# Side-chain changes in a minibinder against a DUF4160 protein

The binder covered a surface formed by a strand, its neighbouring loops and one face of a helix on a DUF4160 domain-containing protein from Gemmatimonadaceae. All structures and outcomes described here were predicted by computer, and none was tested experimentally.

Target sequence: MPTVLRSGGFRFIIRMPPREHQPPHIHVLTAGAEAVIELDPVFVRSAFRMSTGDVVRAVRLVEAHRDALMIAWRRYHG

Starting binder, 83 residues in three helices: DRLVRRARRLLRAAQRAFRRFRRLVRERGGRPSNEEETQAAIRLLNLRSAIERGPPISDERLVRAARREIRRMRRYLDAVAAA

The two are predicted to dock like this:
């Protein structure tokens, strides 16, 4: 599971398929918490054990880095 | 049409979540639980993304209503993120 960005106390991870190719998304991890955020458009699919502040900050970072995250996602998924 | 229906569902979900959030604050004299607050924030963030980042929505009244809701609650979410 490659880490493609570290920022704001988060690790941004692209999971390799077992068949979850679409839509493009990123896993955002911190201290036992996880959010799954789609990239096109940015959309929170799920959040587990995240504070509200963490979710808002995670979304802001995904928005700020969206193009780079999309490039990384395509590199691993197609 | 599909985009309008989705945007309307997102707006309604955000409105319901924030009404519940505000009611709980009022009735309990304090903050709603972290989960309730997080779910309200997620609904607002997803609504904002659909309106601002997604394909154009052809229903102008719906877009205006969504933008008003986003503006009303944005200051709250900014404050939470800063804390």
């Amino acid at each position: 599971m490659p880490t493609v960005l570290r920022s704001g106390g988060f690790r941004f991870i692209i999971r390799m398929p077992p068949r979850e190719h679409q839509p493009p998304h990123i896993h955002v991890l911190t201290a036992g918490a996880e959010a799954v955020i789609e990239l096109d458009p940015v959309f929170v699919r799920s959040a587990f054990r995240m504070s509200t502040g963490d979710v808002v900050r995670a979304v802001r970072l995904v928005e700020a880095h969206r193009d780079a995250l999309m490039i990384a996602w395509r590199r691993y998924h197609g | 049409d599909r985009l309008v229906r989705r945007a309307r569902r997102l707006l309604r979900a955000a409105q319901r979540a924030f009404r519940r959030f505000r009611r709980l604050v009022r009735e309990r004299g304090g903050r709603p639980s972290n989960e309730e607050e997080t779910q309200a924030a997620i609904r607002l963030l997803n609504l904002r993304s659909a309106i601002e980042r997604g394909p154009p929505i052809s229903d102008e009244r719906l877009v205006r209503a969504a933008r008003r809701e986003i503006r009303r609650m944005r200051r709250y979410l900014d404050a939470v993120a800063a804390a």

Each variant was built from, and compared with, the best design so far, called the working design.

## 1. S58D

Binder Ser58 lay in a loop, without steady target contact. The variant was expected to be an equally strong binder and was not kept. Asp58 also stayed clear of the target.

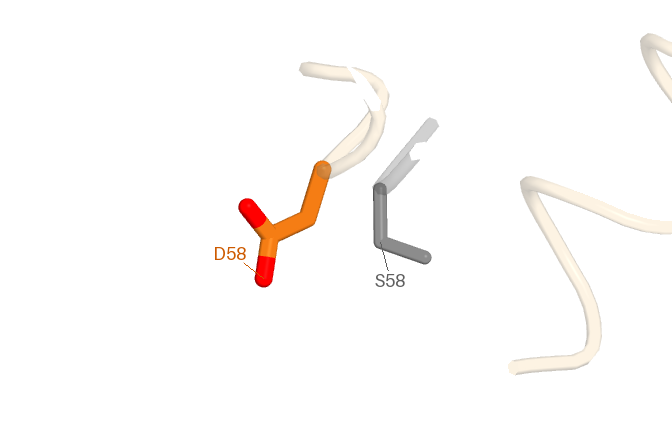
S58D, with no target residue near enough to draw; close-ups show old side chains in gray, new ones in orange and target residues in blue. Throughout, dashed lines are the polar contacts of just the one model drawn; the discussion ignores those that don't recur across predictions.

## 2. T38F and E69D

Binder Thr38, in helix 2, hydrogen-bonded with target Thr52, while Glu69, in helix 3, had no steady contact. A much weaker binder was expected. Phe38 packed against target Ala47, Ser51, Thr52 and Val55, but the hydrogen bonds disappeared; Asp69 made no contact. Crowding and lost bonds at 38 were the likelier cause, although neither change was tried alone.

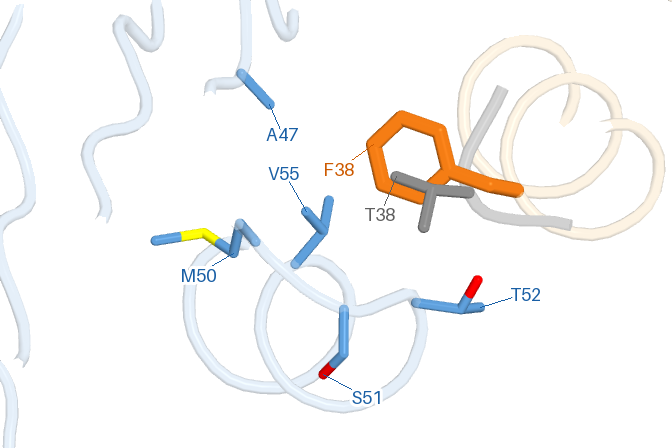
T38F beside target Ala47, Met50, Ser51, Thr52 and Val55.

## 3. A41I and V80D

Binder Ala41, in helix 2, grazed target Thr52 and Val56, and Val80, in helix 3, packed against Thr52. The pair was expected to leave binding about unchanged and was set aside. Ile41 packed against Thr52 while Asp80 lost that contact, so the effects may have cancelled.

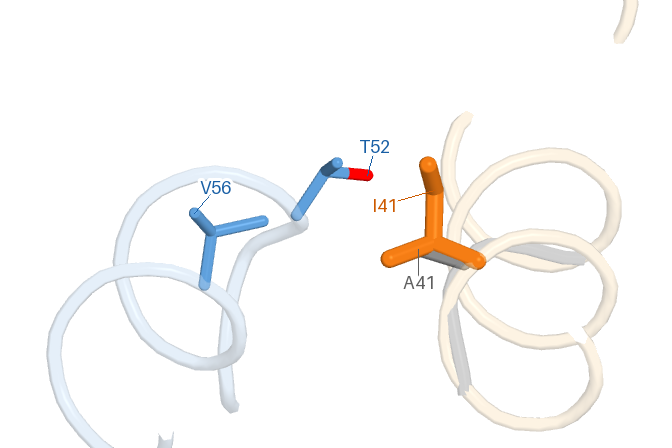
A41I beside target Thr52 and Val56.

## 4. L45W

Binder Leu45, in helix 2, rested on Val56 and Val59 of the target helix. This variant was expected to be a much weaker binder. No reliable binding arrangement emerged, perhaps because the indole ring was too large for the site.

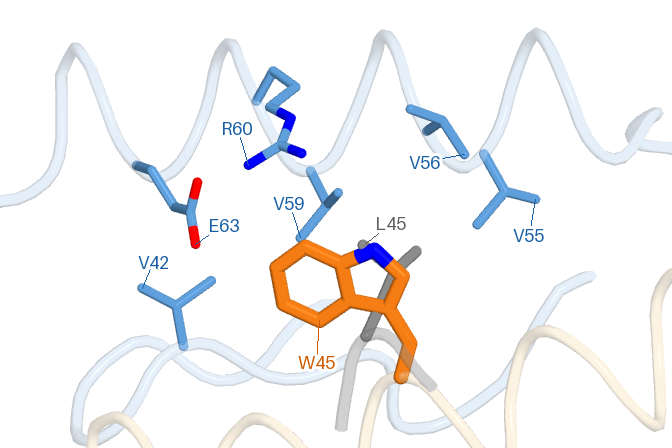
L45W among target Val42, Val55, Val56, Val59, Arg60 and Glu63.

## 5. R53S and Y76E

Binder Arg53, in helix 2, brushed target Pro41 and Glu63; Tyr76, in helix 3, had no steady contact. Expected to be a stronger binder, the variant became the working design. Neither new residue held a target contact, leaving the gain unexplained. Both changes reduced the binder's high positive charge, which may have helped near the arginine-bearing target helix.

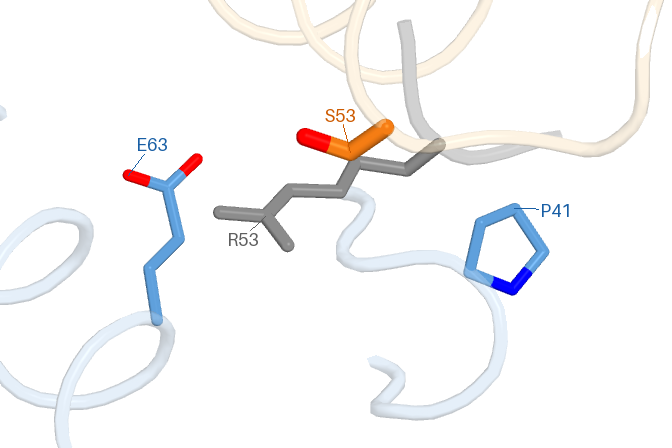
R53S beside target Pro41 and Glu63.

## 6. L45K

Lysine replaced the binder leucine that packed against target Val56 and Val59. The result was expected to be a far weaker binder, and it could not be placed on the target with confidence. Burying a charge against valines was probably costly.

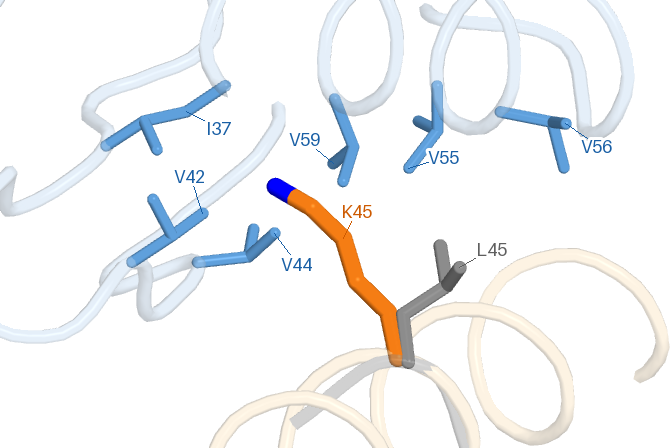
L45K, overlaid on the earlier design's pose, among target Ile37, Val42, Val44, Val55, Val56 and Val59.

## 7. L45Q

Glutamine, uncharged and similar in size, replaced binder Leu45 against the same valines. A much weaker binder was expected. Gln45 retained only target Val59, and although binder Ala41 gained packing on target Thr52, Thr38 lost its hydrogen bonds there. Taken together, the changes at 45 suggested a need for both hydrophobicity and moderate size.

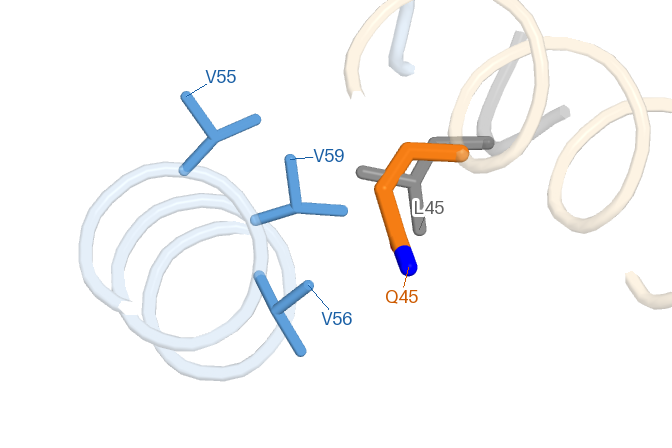
L45Q beside target Val55, Val56 and Val59.

## 8. A41S

Binder Ala41 touched target Thr52 only lightly. With serine, the design was expected to be a far weaker binder. Ser41 grazed Thr52 and Val56, so contacts did not explain the drop. An unpaired hydroxyl or serine's lower helix propensity may have contributed.

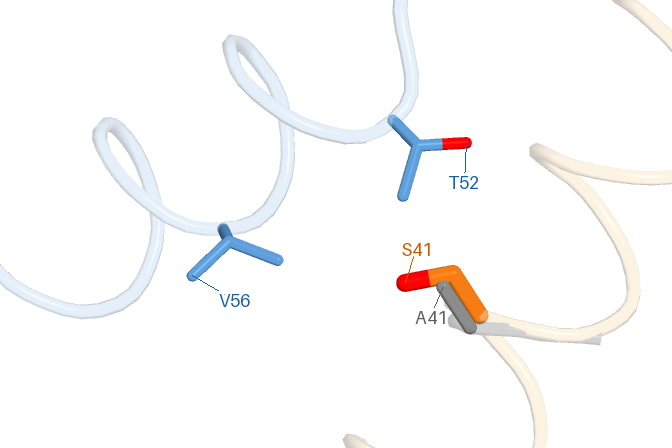
A41S beside target Thr52 and Val56.

## 9. T38L and N46Y

Binder Thr38 hydrogen-bonded with target Met50 and Thr52. Asn46, also in helix 2, packed against Phe43 and Val44 of the target strand and bonded to the Val44 backbone. The variant was expected to be a much weaker binder and had no dependable pose. Both changes enlarged a hydrogen-bonding residue, and their effects could not be separated.

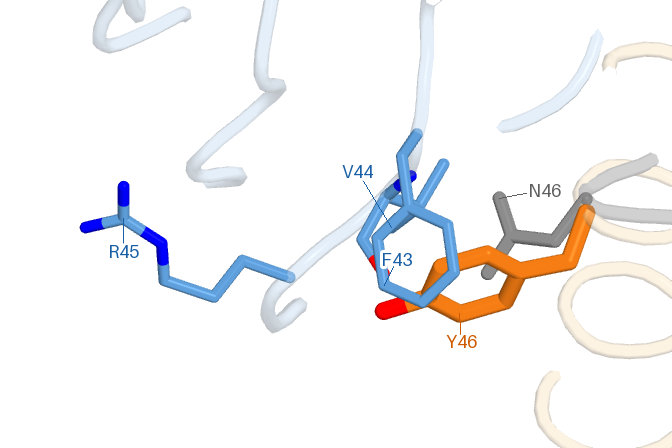
N46Y, overlaid on the earlier design's pose, beside target Phe43, Val44 and Arg45.

## 10. N34L

Binder Asn34, in the loop before helix 2, skimmed target Met50, Ser51 and Thr52. Leucine was expected to make a weaker binder. It packed against Ser51, and binder Ala41 settled on Thr52, but the Thr38 backbone lost its hydrogen bond to Thr52. The added packing apparently did not repay that loss.

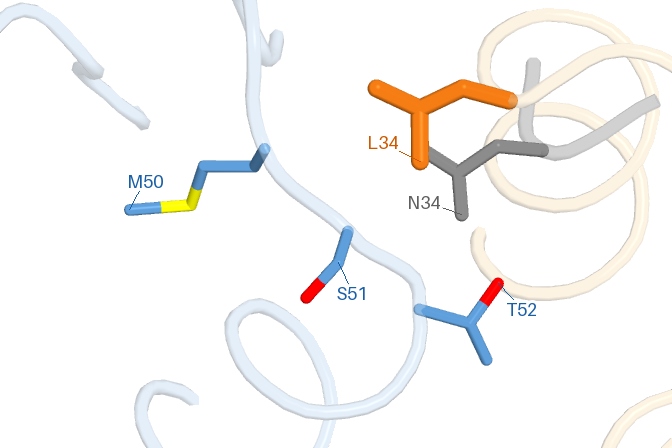
N34L beside target Met50, Ser51 and Thr52.

## 11. G54A

Binder Gly54, in the loop after helix 2, had no steady target contact. The variant was expected to be a stronger binder and was carried forward. Ala54 made no contact either; it may have acted by stiffening the loop.

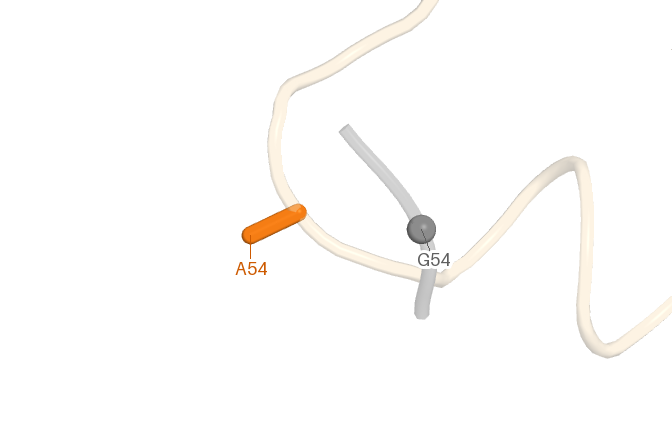
G54A, with no target residue within drawing range.

## 12. S58D

Binder Ser58, still without steady contact, was changed to aspartate in the new working design. Neither a stronger nor a weaker binder was expected, and serine stayed. Asp58 again remained off the interface.

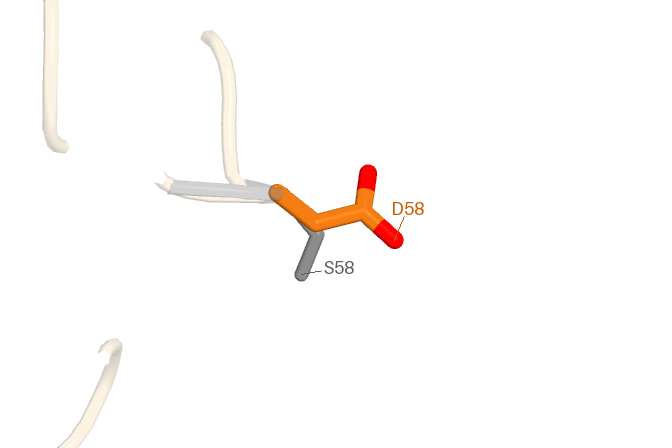
S58D, with no target residue close enough to show.

## 13. N34T

Binder Asn34 now only grazed target Thr52. The threonine variant was expected to be a comparable binder and was not retained. Thr34 brushed target Ser51, suggesting that a small polar residue suited this edge better than leucine.

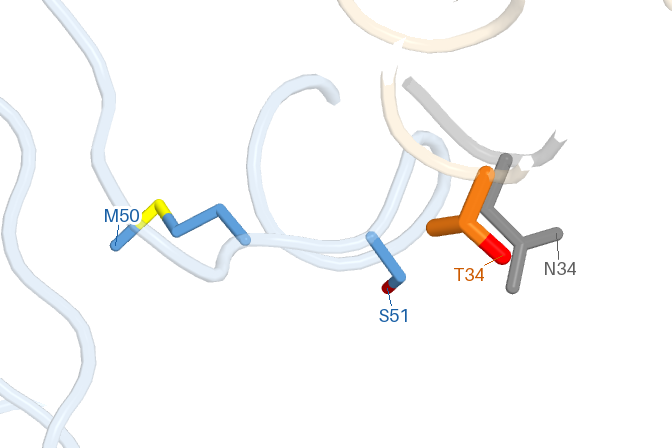
N34T beside target Met50 and Ser51.

## 14. T38Q

Binder Thr38 hydrogen-bonded with the target Met50 backbone and with both backbone and side chain of Thr52. Glutamine was expected to give a weaker binder. It kept the Met50 bond but only part of the bonding to Thr52, and binder Glu37 lost its packing there. The longer side chain probably fitted the target loop less closely.

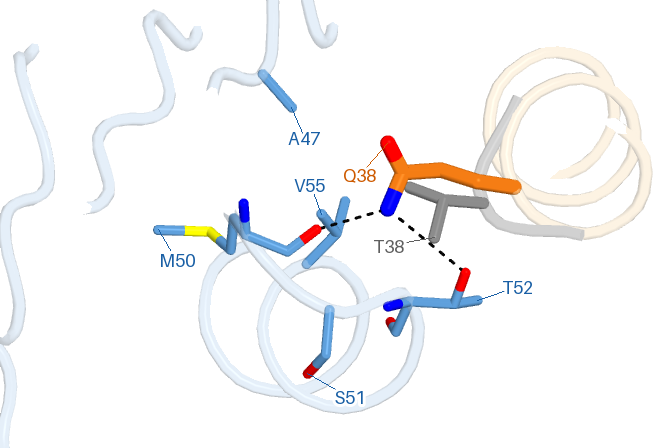
T38Q beside target Ala47, Met50, Ser51, Thr52 and Val55.

## 15. T38V and S53I

Binder Thr38 bonded to target Met50 and Thr52, while Ser53 barely reached target Pro41. A binder of similar strength was expected, and the working design stood. Val38 packed against target Ser51 and Thr52, and Ile53 against Glu63. Binder Asn34 and Glu37 gained hydrogen bonds to Met50 and Thr52, respectively. A compact, branched shape at 38 may therefore have mattered more than the hydroxyl, although Ile53 could have offset a loss.

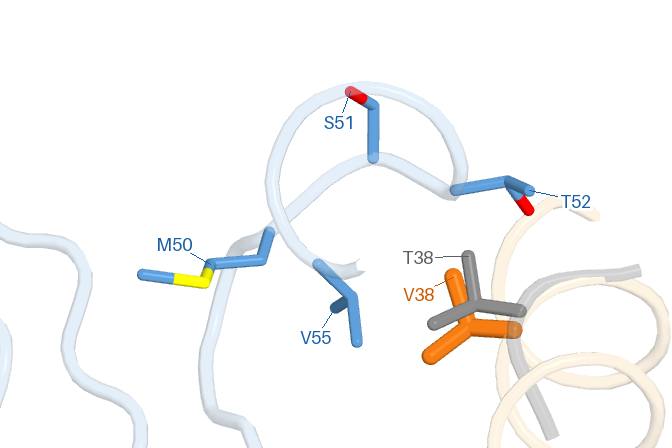
T38V beside target Met50, Ser51, Thr52 and Val55.

## 16. I70V

Binder Ile70, in helix 3, had no steady target contact. The variant was expected to be a stronger binder and was adopted. Val70 remained off the interface, but target Thr52 gained packing from binder Phe21 and hydrogen bonds from Ser33 and Glu37. The smaller side chain may have let the helices settle differently.

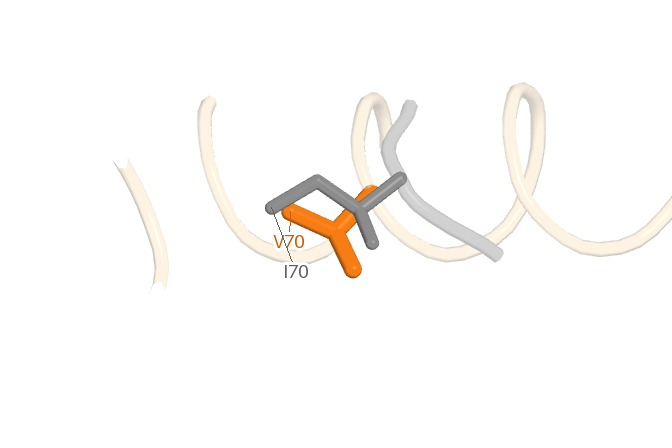
I70V, with the old binder overlaid on the new pose and no target residue near enough to draw.

## The final design and the target's preferences

The best design carried R53S, G54A, I70V and Y76E. It had a confidently modelled interface and was expected to be a much stronger binder than the starting design.

Final sequence: DRLVRRARRLLRAAQRAFRRFRRLVRERGGRPSNEEETQAAIRLLNLRSAIESAPPISDERLVRAARREVRRMRRELDAVAAA

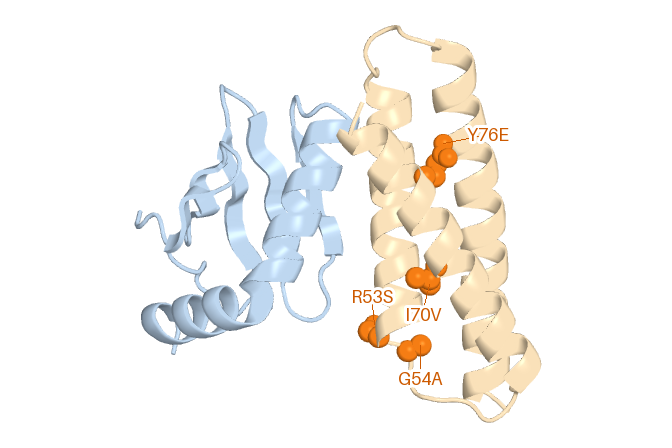
The final complex, with the target pale blue, the binder pale orange and side chains differing from the start as orange spheres.

The predictions favored keeping helix 2 as the centre of the interface. Binder position 45 called for a medium-sized hydrophobic residue, leucine, against target Val56 and Val59. Position 38 suited a compact, branched residue beside the target loop, with threonine supplying hydrogen bonds to Met50 and Thr52. Alanine at 41 and a small polar residue at 34 suited the neighbouring sites.

Other modelled contacts were never varied alone. Binder Asn46 and Ser49 hydrogen-bonded to the target backbone at Val44 and Val42, Ile42 packed against target Val44 and Val55, and Leu77 and Ala81 covered target Val56. Binder Arg48 and Asp78 formed salt bridges with target Glu63 and Arg60, respectively.

The predictions disfavored bulky, polar or charged residues at 45, larger residues at 38, serine at 41 and leucine at 34. The favored changes preserved the central contacts and altered positions at or beyond the edge of the interface.